# Mutating a minibinder against a Kyanoviridae protein

The target was a tRNA ligase phosphodiesterase domain-containing protein from unclassified Kyanoviridae, possibly a single domain of it.

Target sequence: MKGILWLALNSPTFPVECIYNPVQHLHVTLEYGVNYESCDFLIGRKVEVIAVANCWNDKVQALQVNLPPEYAAICNNVHPHMTISTADNVRPVESNNMLSGEYNELTVQIVMQTTVDFITLMK

Starting minibinder sequence: GRRRPEYYTREEALAMARDFARRMLEAAAADPNMRAEIKIEERPEGVAIEVETNDSRIIVRYPLQ

All structures and binding effects described here were computed, and however believable, they are not measurements.

## E6G

The first variant changed E6, a binder loop residue whose backbone hydrogen-bonded to target T107. E6G scored above the starting design and became the best design so far. The glycine only grazed T107, which now hydrogen-bonded to binder Y8, while binder I58 and P63 loosened their packing on the target. Shedding the acidic side chain may have suited this spot, though the contacts gave no clear explanation.

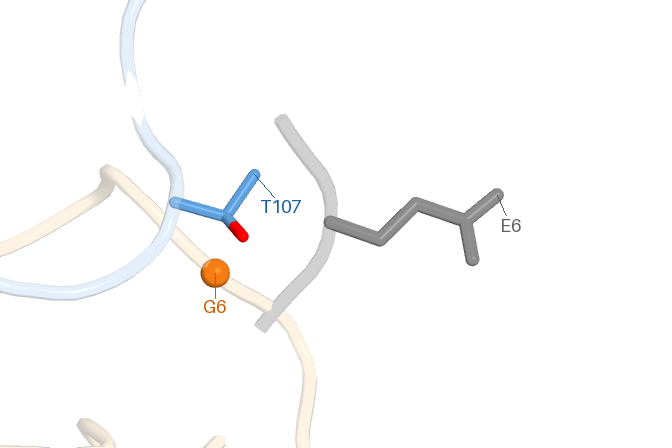
E6G beside target T107, with the old binder overlaid on the new pose; close-ups show the old side chain in gray, the new in orange and target residues in blue. Here and below, any dashes link polar atoms that lie close in one sampled model; only those that persist from model to model count as bonds in the text.

## P63D

P63, in the binder's third strand, lightly brushed target T107 and V108. With aspartate there, the variant scored below the best design so far. D63 found no lasting contact. Binder G6 gained backbone hydrogen bonds to target E105 and T107, but binder Y8 lost its bond to T107, and T53 and D55 lost theirs to target N10. Proline's rigidity may have helped position the strand.

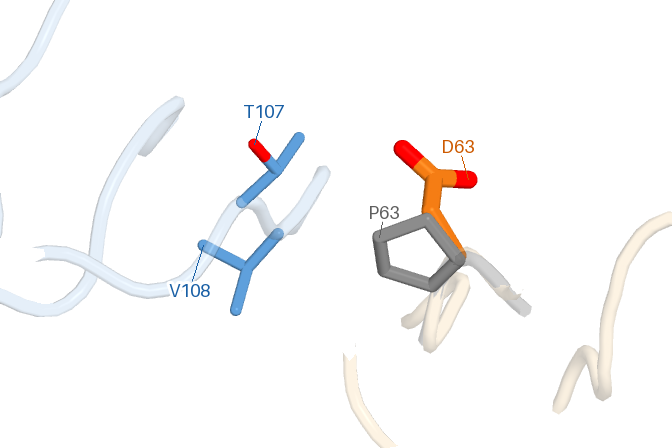
P63D with target T107 and V108, the old binder overlaid on the new pose.

## V60T

In the same strand, binder V60 packed against target P15, V108 and I110. V60T scored far below the best design so far. Threonine still touched P15 and I110, but both it and binder Y8 lost V108, and a new salt bridge from binder R57 to target E48 did not compensate. Threonine resembles valine in shape, so the likely cost was placing a hydroxyl in a nonpolar patch.

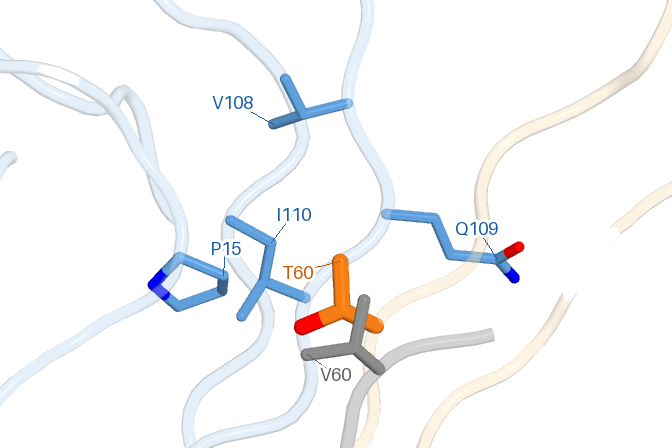
V60T among target P15, V108, Q109 and I110.

## F20L+A27N

Both mutations lay in the binder's first helix, where F20 covered target T13, F14 and P15, and A27 rested on target P12. The pair scored below the best design so far. L20 reached only P15. N27 hydrogen-bonded to T13, but binder R23 lost its bond to that residue and binder M24 left P12. The helix probably sat less snugly, though either mutation could have been responsible.

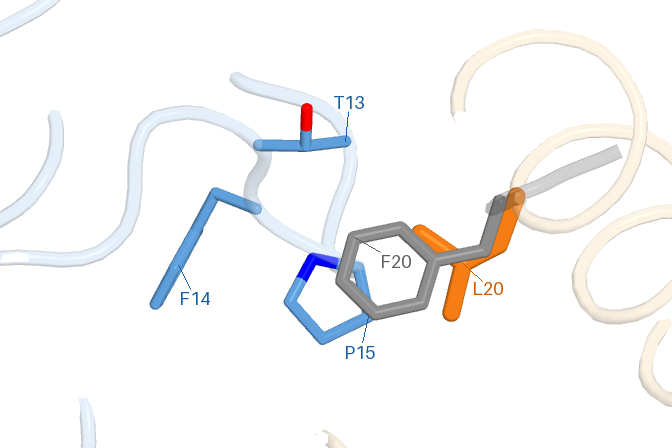
F20L facing target T13, F14 and P15.

## D55S

The binder loop residue D55 hydrogen-bonded to target N10 and, through its backbone, to target K46. Serine scored about level with the best design so far and was not adopted. S55 bonded to the backbone of N10, while binder T53 lost its own bond there. A small polar side chain apparently served as well as a charged one.

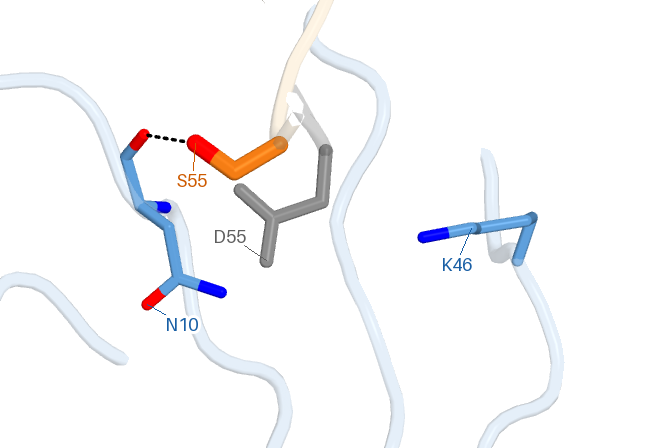
D55S near target N10 and K46.

## F20M

This variant changed only binder F20, the ring lying across target T13, F14 and P15. Its score fell far below that of the best design so far. Methionine touched just P15, and binder R23 lost its hydrogen bonds to T13 and the F14 backbone. Being hydrophobic was seemingly insufficient: the broad ring may both cover this target loop and help hold R23 against it.

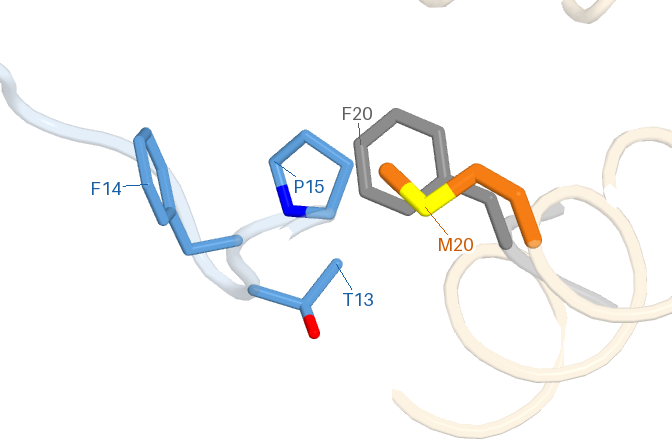
F20M against target T13, F14 and P15.

## Y8M+F20L

Binder Y8, in a loop, hydrogen-bonded to target T107 and packed on T107 and V108, while binder F20 lay on target T13 through P15. Replacing both gave a score far below the best design so far. No reliable binding pose emerged. Removing aromatic rings from two parts of the interface may have been too much, but their shares could not be separated.

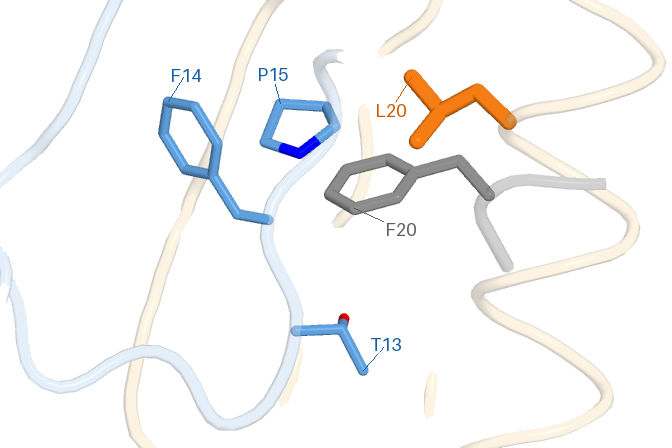
The F20L mutation of Y8M+F20L, with target T13, F14 and P15.

## G6Q+V60N

Binder G6 barely met target T107, whereas V60 sat against target P15, V108 and I110. This variant scored far below the best design so far and could not be placed on the target with confidence. Given the V60T result, a polar amide in the nonpolar patch was the likelier cause, although G6Q was not tested alone.

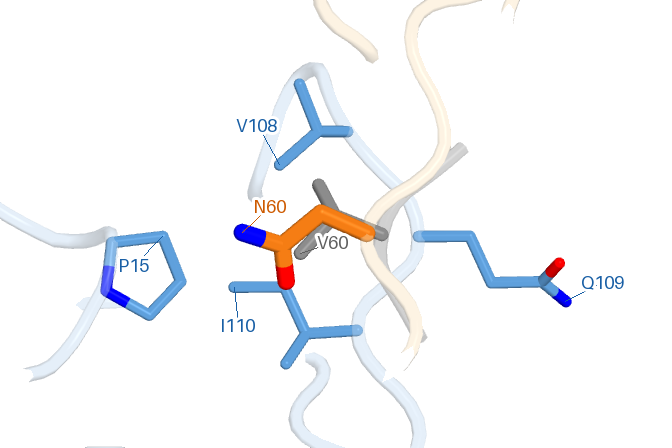
V60N overlaid on the earlier pose, with target P15, V108, Q109 and I110.

## I59N

Binder I59 paired with target V111 through backbone hydrogen bonding, as neighboring strands do in a β-sheet. Asparagine scored far below the best design so far, and the pose became uncertain. Even a backbone contact can depend on the side chain: β-branched isoleucine favors an extended strand, and asparagine probably supported that shape poorly.

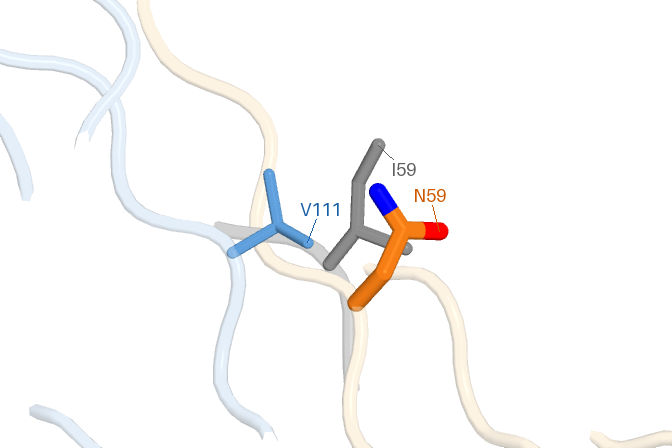
I59N opposite target V111.

## M24R

From the first helix, binder M24 packed on target P12 and T13. Far below the best design so far was where M24R scored, with no dependable pose. Arginine likely brought a bulky charged group into a space suited to nonpolar packing against proline.

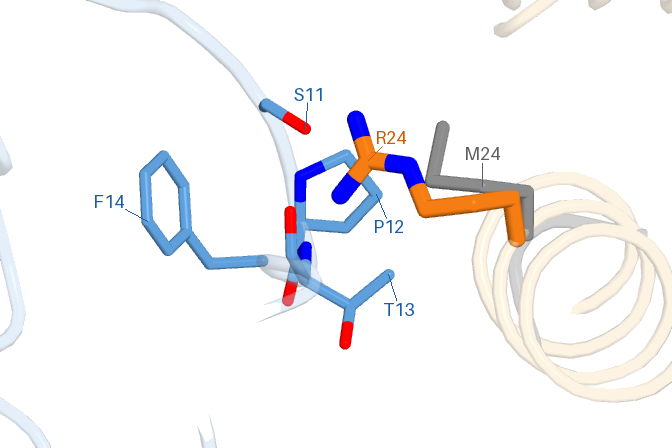
M24R overlaid on the earlier pose, with target S11, P12, T13 and F14.

## F20L+V60I

Binder F20 and V60 both touched target P15, with F20 also covering T13 and F14, and V60 reaching V108 and I110. Together the mutations scored far below the best design so far. L20 retained only P15, I60 lost V108, and binder R23 and M24 lost contacts with target T13 and P12, respectively. The smaller leucine and larger isoleucine may have fitted poorly around P15, though neither effect was isolated.

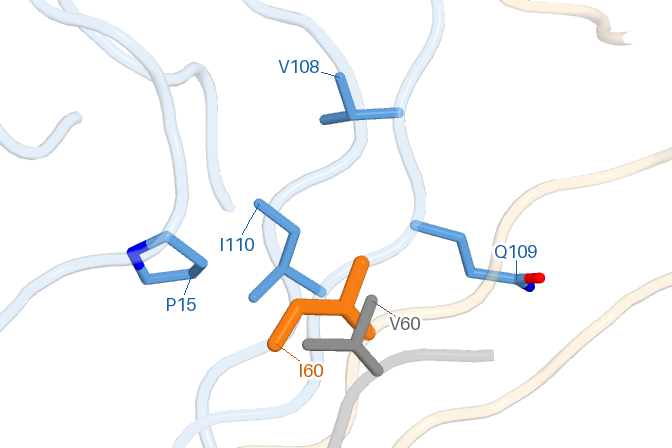
The V60I mutation with target P15, V108, Q109 and I110.

## P5R

P5, in the binder's N-terminal loop, had no consistent target contact. Arginine left the score neither clearly above nor below the best design so far, and proline stayed. R5 packed on target E105, and binder R4 and G6 formed backbone bonds to it, but hydrogen bonds to target T107 and N10 disappeared. The loop seemed to trade one set of contacts for another.

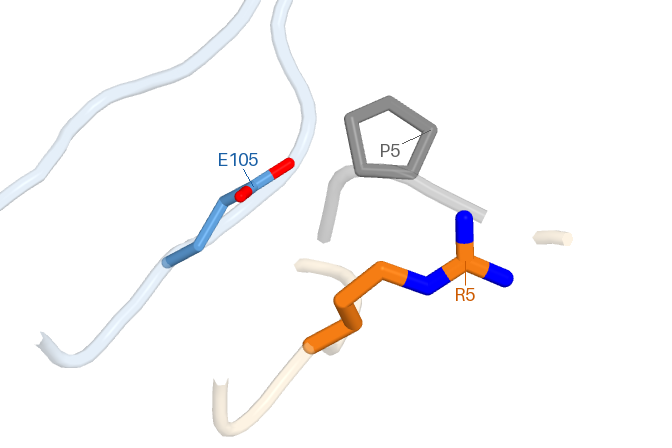
P5R beside target E105, the old binder overlaid on the new pose.

## G6K

Binder G6, which only skimmed target T107, was changed to lysine. The variant scored on a par with the best design so far, so glycine was retained. K6 made a backbone hydrogen bond to T107, and binder Y8 lost its bond there. This suggested that the earlier gain from E6G required neither glycine itself nor the Y8 bond.

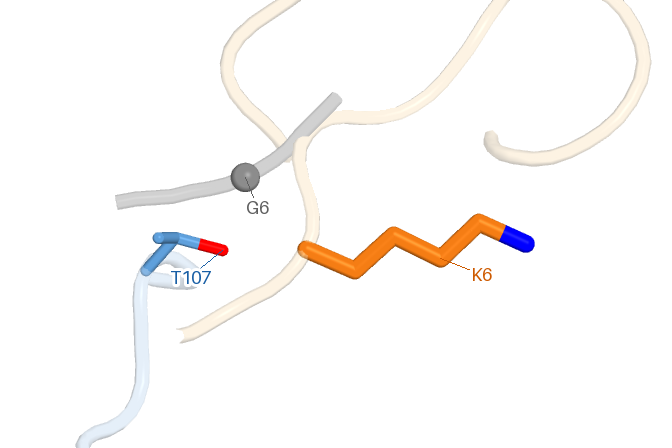
G6K beside target T107, the old binder overlaid on the new pose.

## R61G

Binder R61, in the third strand, paired its backbone with target Q109 and also made side-chain contact with it. R61G scored far below the best design so far and yielded no trustworthy pose. Glycine offers no side chain for packing, and its flexibility probably destabilized the paired strand.

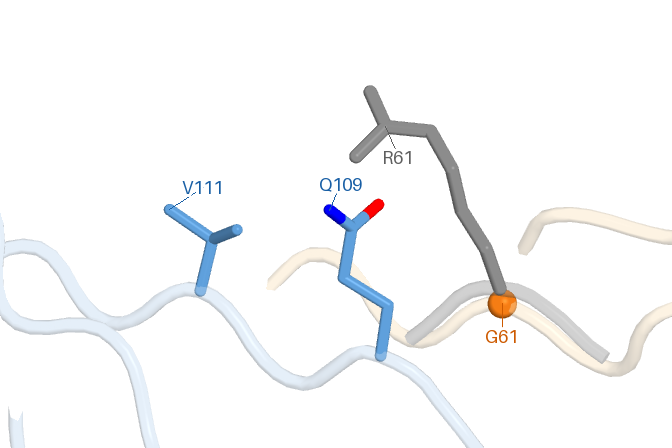
R61G overlaid on the earlier pose, with target Q109 and V111.

## G46A+R57Q

Binder G46, in the second strand, had no stable target contact, and R57, in the third, paired its backbone with target Q113. The variant scored above the best design so far and replaced it, carrying E6G along. A46 stayed out of contact and Q57 kept the pairing, so the contacts did not explain the gain. Alanine may have stiffened the fold, or losing a charge may have helped.

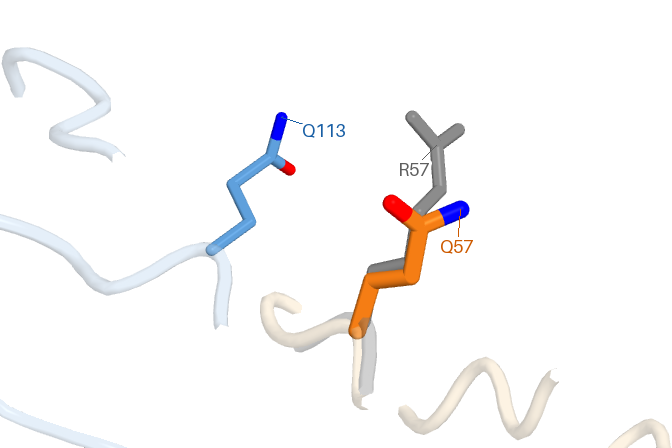
The R57Q mutation opposite target Q113.

## F20Y+I58R

Binder F20 packed on target T13, F14 and P15, and third-strand I58 on target L9 and F14. This combination scored far below the best design so far, without a convincing pose. Arginine's charge, tyrosine's hydroxyl or both may have disrupted the nonpolar packing around F14.

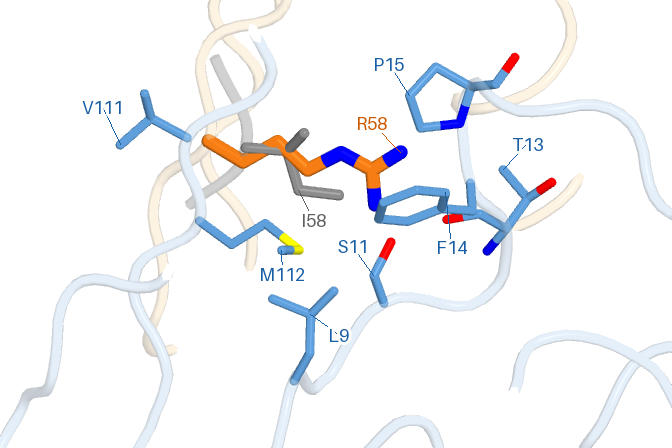
I58R overlaid on the earlier pose, with target residues including L9, F14 and P15.

## R23E+R61G

From the first helix, binder R23 hydrogen-bonded to target T13 and the F14 backbone, while binder R61 paired with and packed on target Q109. The score dropped far below the best design so far, and no pose was well supported. Glutamate cannot donate hydrogen bonds as arginine does, but R61G alone had already been as disruptive, leaving the effect of R23E unknown.

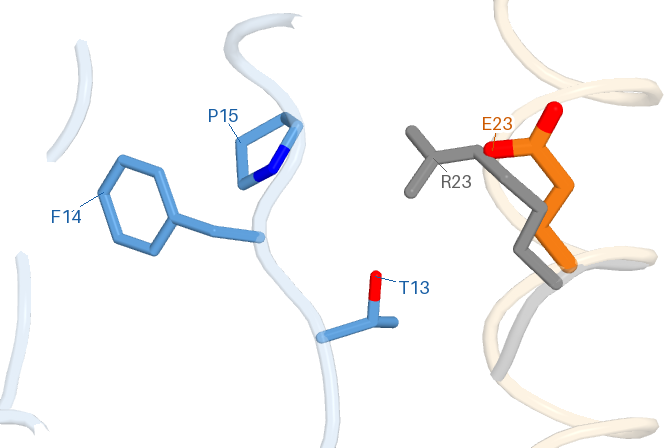
R23E overlaid on the earlier pose, with target T13, F14 and P15.

## F20I+I59V

Here the mutations replaced binder F20, on target T13 through P15, and binder I59, the backbone partner of target V111. They scored below the best design so far. V59, still β-branched, preserved the pairing. I20 touched only P15, and binder R23 and M24 lost their respective holds on T13 and P12. This echoed other aliphatic replacements of F20, making the missing ring the likelier cause.

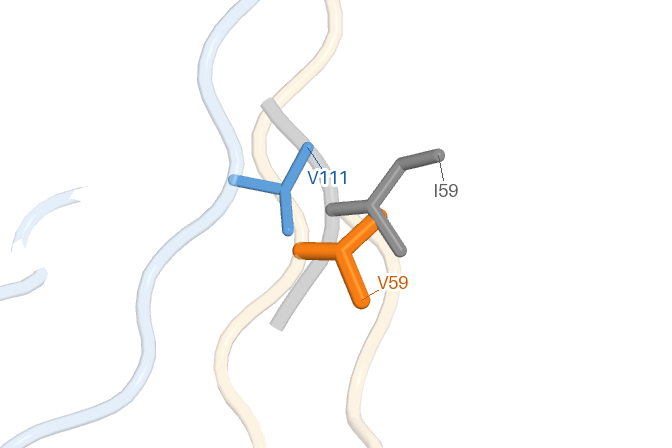
The I59V mutation opposite target V111.

## R61T

Binder R61, packed against and backbone-paired with target Q109, was changed to threonine. R61T scored above the best design so far and was kept. T61 preserved both interactions and binder I58 regained target P15, although binder Y8 let go of target T107 and V108. Unlike glycine, β-branched threonine favors strands and may have steadied the pairing.

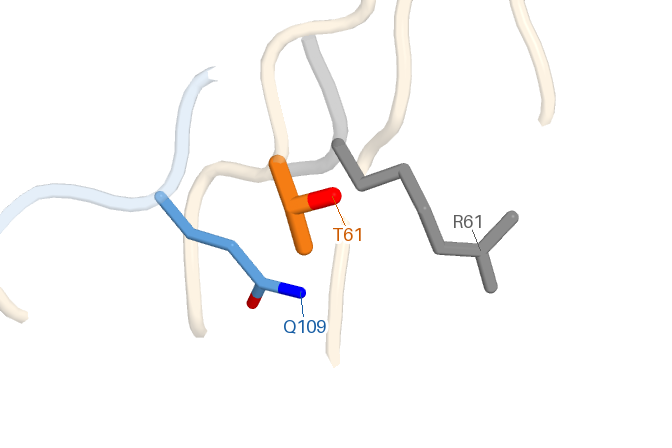
R61T opposite target Q109.

## What the target favors

The best design overall, E6G+G46A+R57Q+R61T, scored far above the start and had a confidently predicted interface.

Final sequence: GRRRPGYYTREEALAMARDFARRMLEAAAADPNMRAEIKIEERPEAVAIEVETNDSQIIVTYPLQ

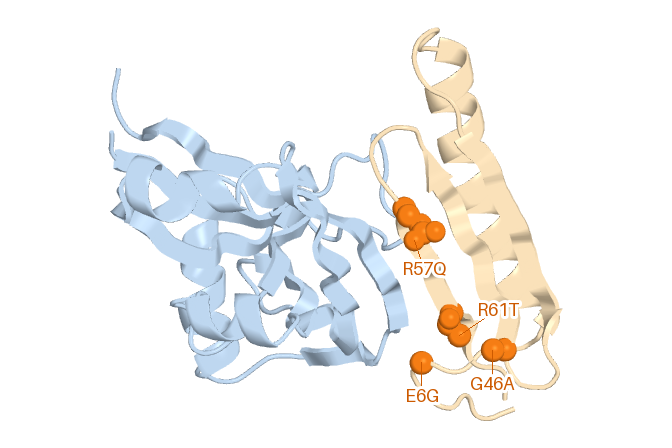
The final complex, with the target in pale blue, the binder in pale orange and the mutated side chains as orange spheres.

The predictions favored a binder strand whose positions 57, 59 and 61 paired with target Q113, V111 and Q109. Strand-forming side chains suited it, notably isoleucine at 59 and threonine at 61, whereas asparagine at 59 and glycine at 61 were strongly disfavored. Between them, nonpolar I58 and V60 packed on target L9, P15 and I110, and polar replacements at 60 fared poorly.

On the binder's helix, the predictions favored phenylalanine at 20 over target T13 through P15, and every variant replacing it scored lower. R23 supplied hydrogen bonds to that target loop, while nonpolar M24 and A27, with the loop residue M34, covered target P12. Arginine at 24 was one to avoid. Binder loop positions 5, 6 and 55 were more tolerant, though glutamate at 6 was disfavored, as was aspartate at 63. Overall, predicted binding appeared to depend more on a well-formed strand and close nonpolar packing than on extra polar contacts at the edges.